# Substitutions in a minibinder against a metallo-beta-lactamase domain-containing protein

The target is a bacterial metallo-beta-lactamase domain-containing protein.

Target sequence: MKIEKIVNKIAQENTYLLSNSTSHLIIDPGSDSSALLERLKITDKTISAILLTHAHFDHIIGLNELRKHFPDVPIYLHSAEKEWMKNPKLNASFFFLGTAVTGPEADYFYEINQFYDIDAFKFQVLETPGHSIGGVSLLFKLENESFVFSGDALFKNAIGRWDLPTGNQAQLLKSIREQLFTLDENTQVFPGHGPKTSIGTEKQNNPFFQ

Starting binder sequence: SMEDEFNEILGKFMIFSADDSKHNEILKDIDDFIEEYKDSKDPITKNGVKVMRIQKKQLKKVRKQVRKKKQ

Modelled complex:
Amino acid sequence: MKIEKIVNKIAQENTYLLSNSTSHLIIDPGSDSSALLERLKITDKTISAILLTHAHFDHIIGLNELRKHFPDVPIYLHSAEKEWMKNPKLNASFFFLGTAVTGPEADYFYEINQFYDIDAFKFQVLETPGHSIGGVSLLFKLENESFVFSGDALFKNAIGRWDLPTGNQAQLLKSIREQLFTLDENTQVFPGHGPKTSIGTEKQNNPFFQ
Amino acid sequence: SMEDEFNEILGKFMIFSADDSKHNEILKDIDDFIEEYKDSKDPITKNGVKVMRIQKKQLKKVRKQVRKKKQ
């Protein structure tokens, strides 16, 4: 399985493109739809799903363009953020951009702690709220490695901000301790912003947990 | 451009960092942005300056909270 990162211009947000022999998953499509579409055309693989860690504007802003090109690709989201797709105050686009970002309705809502198998992409959805009320982390376990897409819960040497609507610091710290720091320490962390890290590194060095 | 500068800084303050050097870098970037654009009449630019002023206060508050926790 291959993981590609696209760093988007708006908010320096990370989109992840996952690939196996037949298919793609897209995680948190940001502002730079052209770069993502170019990569998709090179491989000519089917797109199995679009997975959202949460519905802040910078993580959803690419959805309308993707829906235009791939109208049948399902979008997954935590049900607690269902209304954020159409609410620029909740998704924070109005506050940070001065304009509304909206997206299509999600097609499916995550069932928490269930094992997903979508075209041989096998993952588990972990609830990691606190940056937003419906934040999730997506855990992929392979034979020799594990990785988690943490959205905006855990970053290298940092955590997500907790001061936006529905944010809660105590909840975020609890989510990280109980859902992420309990993973195998060699688990790679692919955050919504900035460089990748590992669970072991963050348990040892993250200043919010010292 | 204003938008490019704003988006680079926006990415930095989407992350709450406890690192003193990163904190000081972000504050300097915010101050430079405000000084450059504070007199703009453009509504989008005026909103960007407003966001930067709010974020400066919030980053200082979070930094103080993090330093207290270390003590």

All structures and binding effects described here are computed; none has been measured.

## Phe6→Asp + Ile54→Leu

In the starting binder, our first template, Phe6 of helix 1 rests on target Phe96, and Ile54 of helix 3 on target Phe95. Benchmarked against the template, the double mutant ranks lower for predicted binding.

Asp6 finds no lasting partner, and Leu54 only grazes target Phe95. Poorer hydrophobic cover for these rings is the likely cost, though we cannot apportion it between the substitutions. Neither is kept.

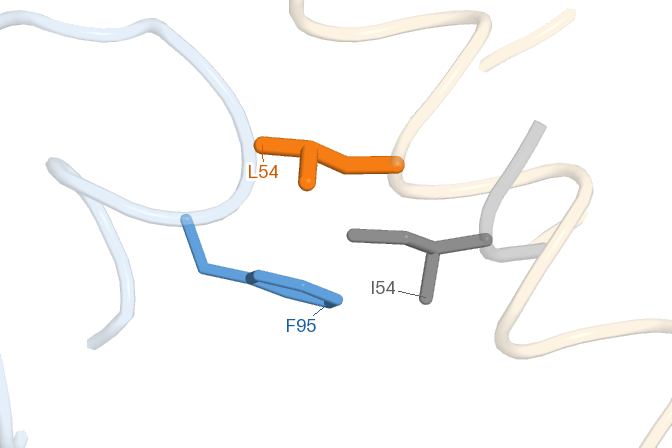
Ile54→Leu beside target Phe95, with the old side chain gray, the new one orange and target residues blue. These views use one predicted model apiece and draw its polar contacts as dashes; the discussion ignores those that don't recur across predictions.

## Asn7→Thr

Asn7, in binder helix 1, lies against target Lys9 and Ile10. Following Asn7→Thr, the binder is predicted to bind about as strongly as before.

Thr7 retains only target Ile10, while binder Gln65 gains a hydrogen bond to target Trp162. Either the lost contact matters little or the changes offset each other. The template keeps Asn7.

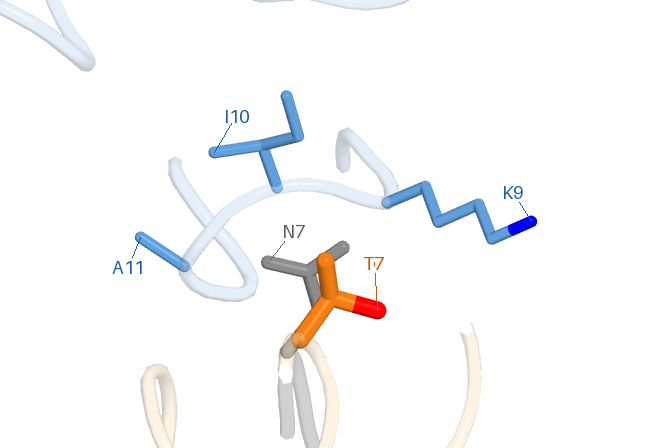
Asn7→Thr with target Lys9, Ile10 and Ala11.

## Gln58→Glu

Gln58, in binder helix 3, just brushes target Asp163. After Gln58→Glu, expected affinity is on a par with the template's.

Glu58 brings a negative charge close to that aspartate without an evident penalty, perhaps because solvent screens the pair. Gln58 stays.

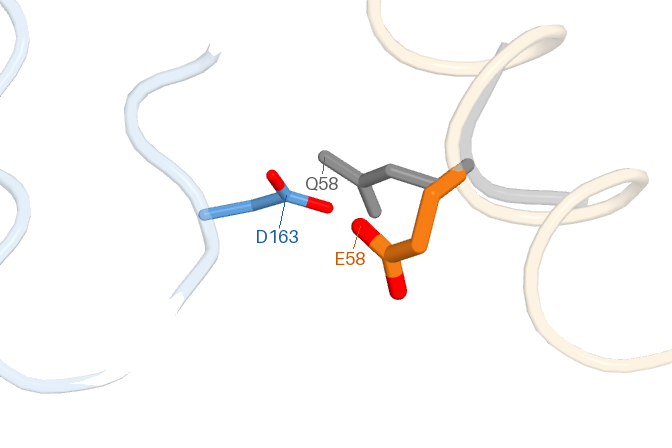
Gln58→Glu next to target Asp163.

## Asn47→Gly

Asn47, earlier in the same helix, makes glancing contact with target Leu97 and Gly98. Set against the template, the glycine mutant ranks about equally for predicted binding.

Gly47 has no persistent contact with the target, which suggests the asparagine contributes little in this background. The template is unchanged.

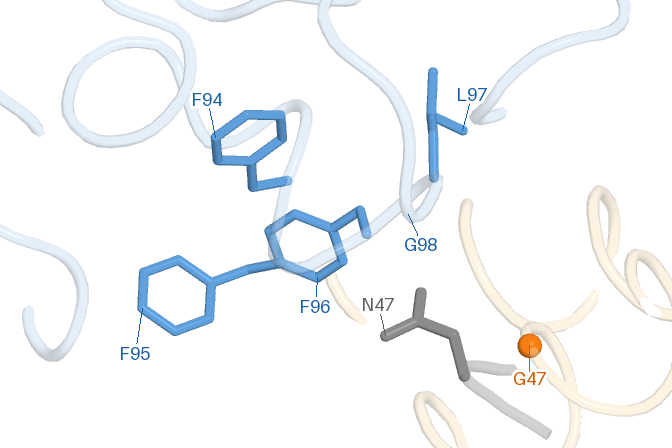
Asn47→Gly with target Phe94, Phe95, Phe96, Leu97 and Gly98.

## Val62→Leu + Lys69→Met

Toward the end of binder helix 3, Val62 sits on target Trp162, while Lys69 has no regular partner on the target. Following both substitutions, the binder is predicted to bind more strongly.

Leu62 spans target Arg161, Trp162 and Asp163, and Met69 reaches target Phe208. Binder Gln65 gains a hydrogen bond to target Trp162, while binder Phe16 lets go of target Asp163. Broader nonpolar packing on these loops probably explains the gain, although neither substitution can claim it alone. This mutant becomes the template.

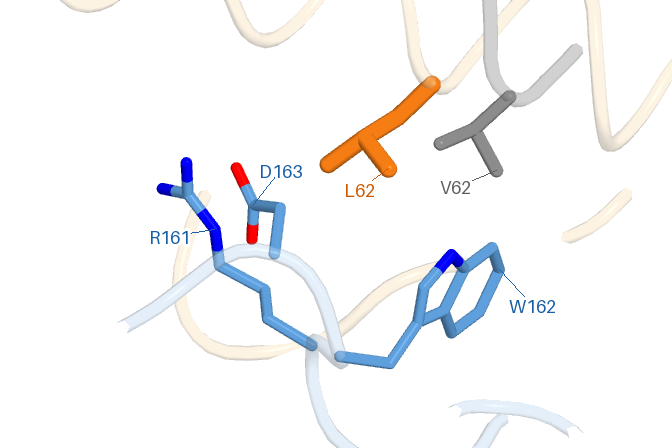
Val62→Leu with target Arg161, Trp162 and Asp163.

## Gln58→Glu, revisited

In the current template, binder Gln58 skims target Phe95, Arg161 and Asp163. After Gln58→Glu, modelled affinity is again roughly level with the template's.

Glu58 settles against target Phe95, and binder Gln55 gains a hydrogen bond to that residue's backbone. These additions may balance repulsion from target Asp163, which remains close. The substitution is set aside.

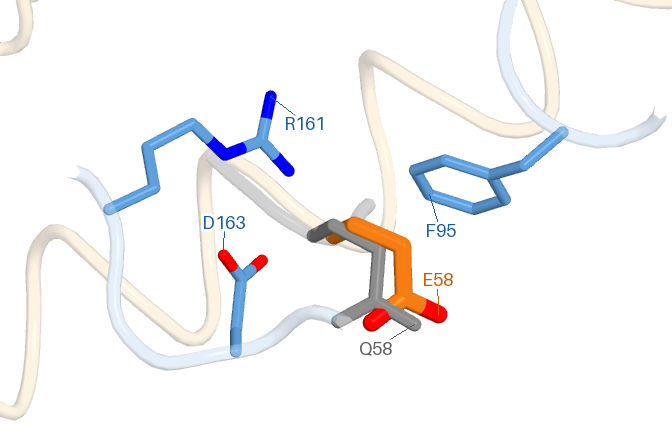
Gln58→Glu with target Phe95, Arg161 and Asp163.

## Met69→Leu

Met69, near the binder's C terminus, leans on target Phe208. Benchmarked against the template, the leucine mutant ranks about the same for computed binding.

Leu69 lies against target Gln169 instead, so one packing partner seems able to replace another here. Met69 is retained.

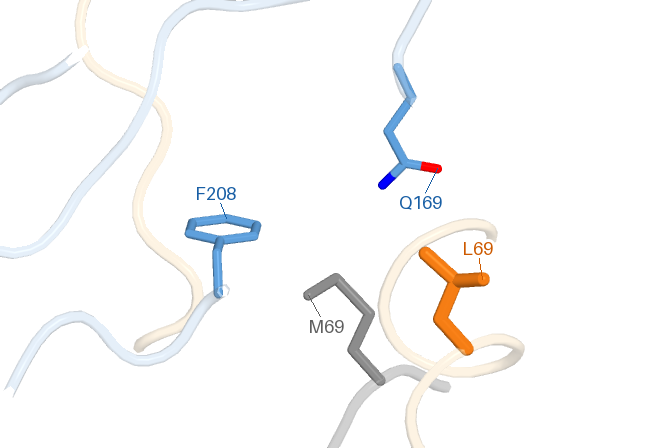
Met69→Leu with target Gln169 and Phe208.

## Gly11→Phe + Phe16→Gln

Gly11, in binder helix 1, scarcely meets target Ala11 and Gln12. Phe16, in the following loop, packs against target Arg161 and Trp162 and shares a main-chain hydrogen bond with target Ile159. Following both substitutions, predicted binding is about as strong as before.

Phe11 now covers target Ala11 and Gln12, but Gln16 disengages. Binder Asn7 and Leu10 lose contacts along target Lys9 to Ala11, while binder Phe13, Ala18 and Gln55 gain them with target Phe95, Trp162 and the Phe96 backbone, respectively. This looks like compensation, so it does not show that position 16 is dispensable. Neither substitution is kept.

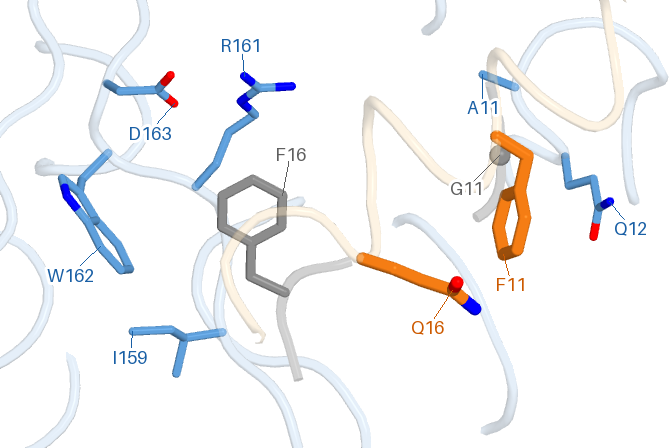
Gly11→Phe + Phe16→Gln with target Ala11, Gln12, Ile159, Arg161, Trp162 and Asp163.

## Met14→Phe + Leu62→Ile

Met14, in binder helix 1, nestles among target Ala11, Phe57, Phe96 and His193; binder Leu62 covers target Arg161 to Asp163. After this pair of substitutions, the binder is expected to roughly match the template in affinity.

Phe14 keeps methionine's partners, whereas Ile62 loses target Arg161. Binder Phe13 shifts its packing from target Phe96 to Arg161, and binder Phe16 loses its main-chain bond and its contact with target Trp162. Binder Ala18 picks up that tryptophan, and binder Asn7 hydrogen-bonds to the backbone of target Ala11. Gains and losses plausibly cancel, and the template stands.

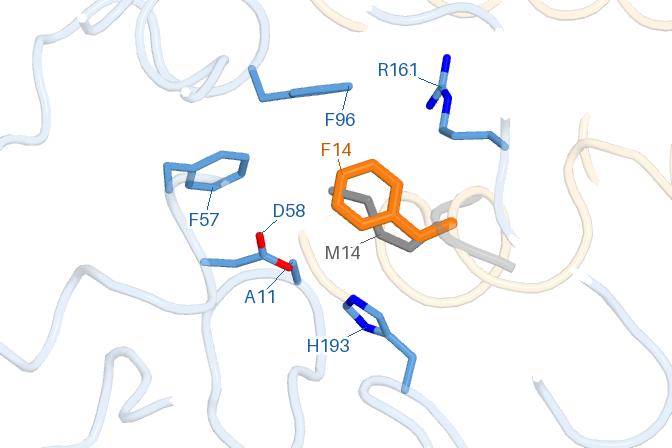
Met14→Phe among target Ala11, Phe57, Asp58, Phe96, Arg161 and His193.

## Phe16→Leu

In the binder loop, Phe16 lies on target Arg161 and Trp162, its backbone bonded to that of target Ile159. Compared with the template, the leucine mutant ranks higher for predicted binding.

Leu16 preserves those interactions and adds packing on target Ile159 and Phe208. Binder Gln55 trades its hydrogen bond to target Arg161 for one to the target Phe95 backbone, while binder Gln58 and Met69 settle on target Phe95 and Trp162, respectively. An aliphatic side chain may fit here better than a rigid ring, letting helix 3 adjust. Leu16 joins the template.

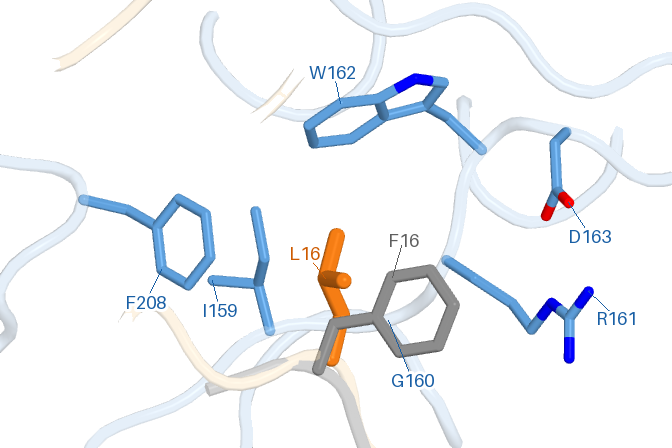
Phe16→Leu with target Ile159 through Asp163 and Phe208.

## Leu62→Gln

Binder Leu62 stretches across target Arg161, Trp162 and Asp163. Following Leu62→Gln, the binder is predicted to bind more weakly.

Gln62 hydrogen-bonds to target Asp163 but gives up the packing, and binder Val66 also comes off target Trp162. The polar bond apparently cannot repay the lost hydrophobic contact around the indole. Leu62 stays.

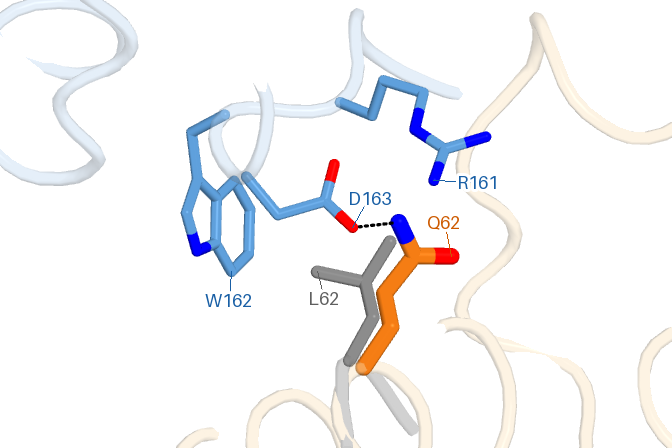
Leu62→Gln beside target Arg161, Trp162 and Asp163.

## Phe13→Leu

Phe13, in binder helix 1, rests against target Phe96 and hydrogen-bonds through its backbone to target Arg161. After Phe13→Leu, the binder shows a predicted gain in affinity over the template.

Leu13 keeps the hydrogen bond but leaves target Phe96, and binder Leu16 stops packing on target Ile159. The contacts do not explain the improvement; relief of crowding is only a guess. Leu13 is carried forward.

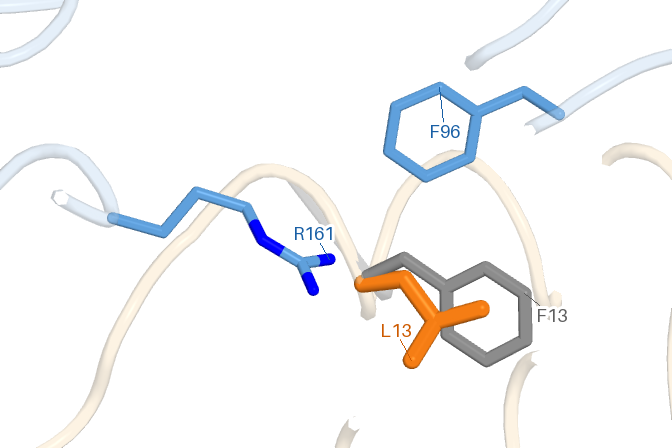
Phe13→Leu with target Phe96 and Arg161.

## Phe6→Tyr

In this template, binder Phe6 makes only light contact with target Phe96 and Leu97. Benchmarked against it, the tyrosine mutant ranks about equally for modelled binding.

Tyr6 hydrogen-bonds to the backbone of target Phe96. Such a bond may merely replace one to water, for little net return. Phe6 remains.

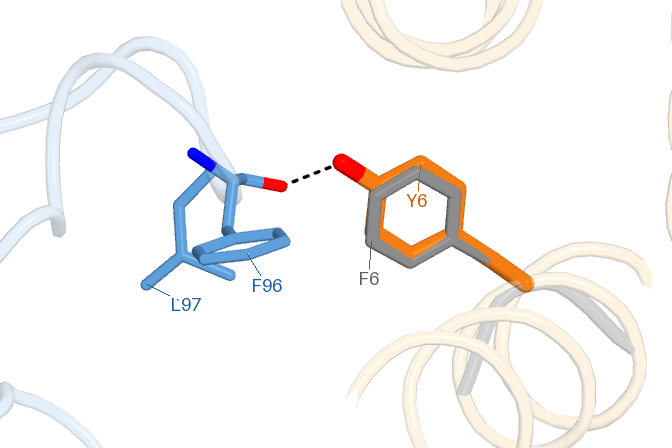
Phe6→Tyr near target Phe96 and Leu97.

## Leu16→Met

Binder Leu16 contacts target Arg161, Trp162 and Phe208 and holds the main-chain bond to target Ile159. Following Leu16→Met, the binder is expected to bind about as tightly as before.

Met16 keeps everything except target Phe208. That contact is therefore unlikely to be the whole of leucine's advantage over phenylalanine; an adaptable, nonaromatic hydrophobe may be what counts. The template keeps Leu16.

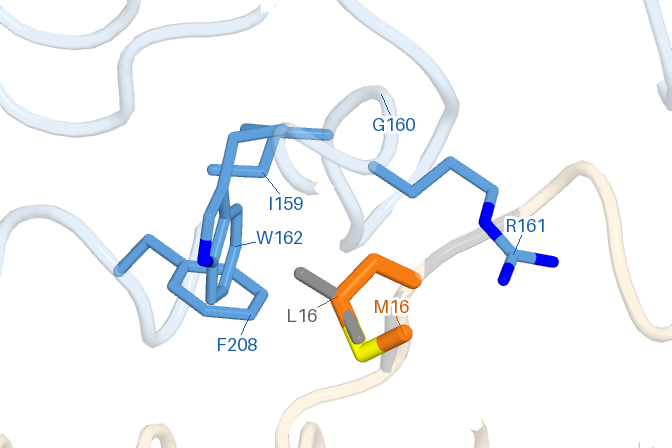
Leu16→Met with target Ile159, Gly160, Arg161, Trp162 and Phe208.

## Met14→Tyr + Leu62→His

Binder Met14 sits among target Ala11, Phe57, Phe96 and His193, and binder Leu62 on target Arg161 to Asp163. After both substitutions, the binder shows a large predicted loss in affinity relative to the template.

Both new residues keep the old partners, and Tyr14 also reaches target Asp58. Binder Leu16, however, loses its main-chain bond to target Ile159 and its packing on target Trp162 and Phe208. The more polar rings may be costly to bury and may displace the binder loop, but we cannot single out either. Both are dropped.

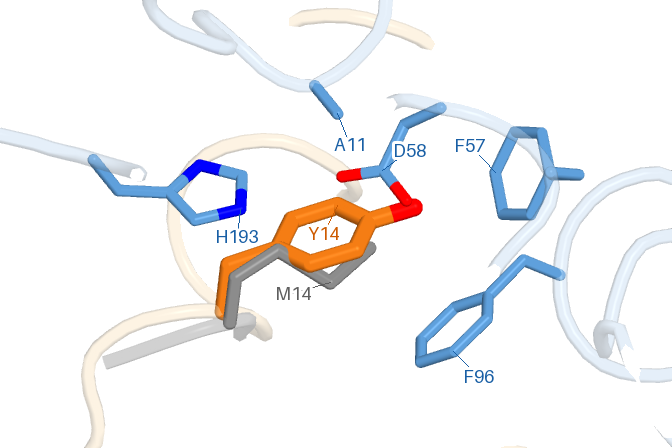
Met14→Tyr among target Ala11, Phe57, Asp58, Phe96 and His193.

## The final design and what the target wants

The best design combines Phe13→Leu + Phe16→Leu + Val62→Leu + Lys69→Met. It ranks far above the start for predicted binding, and its interface is modelled with confidence.

Final binder sequence: SMEDEFNEILGKLMILSADDSKHNEILKDIDDFIEEYKDSKDPITKNGVKVMRIQKKQLKKLRKQVRKMKQ

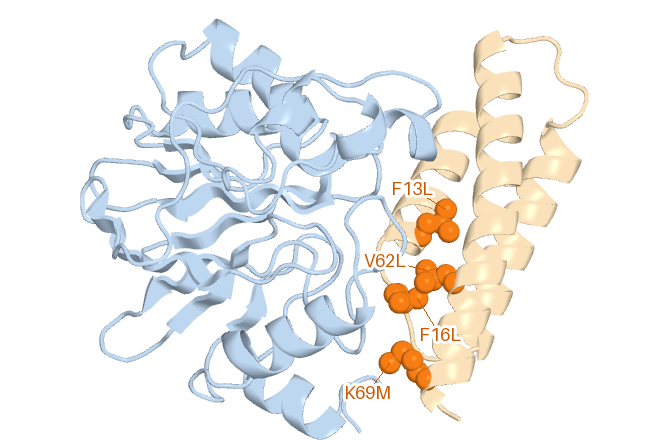
The final complex, with the target pale blue, the binder pale orange and side chains that differ from the start as orange spheres.

The predictions favor a largely hydrophobic interface. Binder Leu10, Met14 and Ile15 cover the surface formed by target Ala11, Phe57, Phe96, Phe155 and His193, while binder Val51, Ile54 and Gln55 cover target Phe95 and Phe96. Binder Leu16, Leu62, Gln65, Val66 and Met69 gather around target Trp162, with Leu16, Val66 and Met69 also reaching target Phe208. The binder backbone at positions 13 and 16 hydrogen-bonds to target Arg161 and Ile159, respectively.

Medium-sized aliphatic side chains fare best in these models: leucine at binder positions 13 and 62, and leucine or methionine at 16 and 69. Positions 7, 47 and 58 tolerate the substitutions tried, and position 6 accepts phenylalanine or tyrosine. The predictions argue against glutamine at 62, against Asp6 paired with Leu54, and most strongly against Tyr14 paired with His62. They favor keeping the binder loop seated and target Trp162 covered by nonpolar side chains over trading that packing for a hydrogen bond.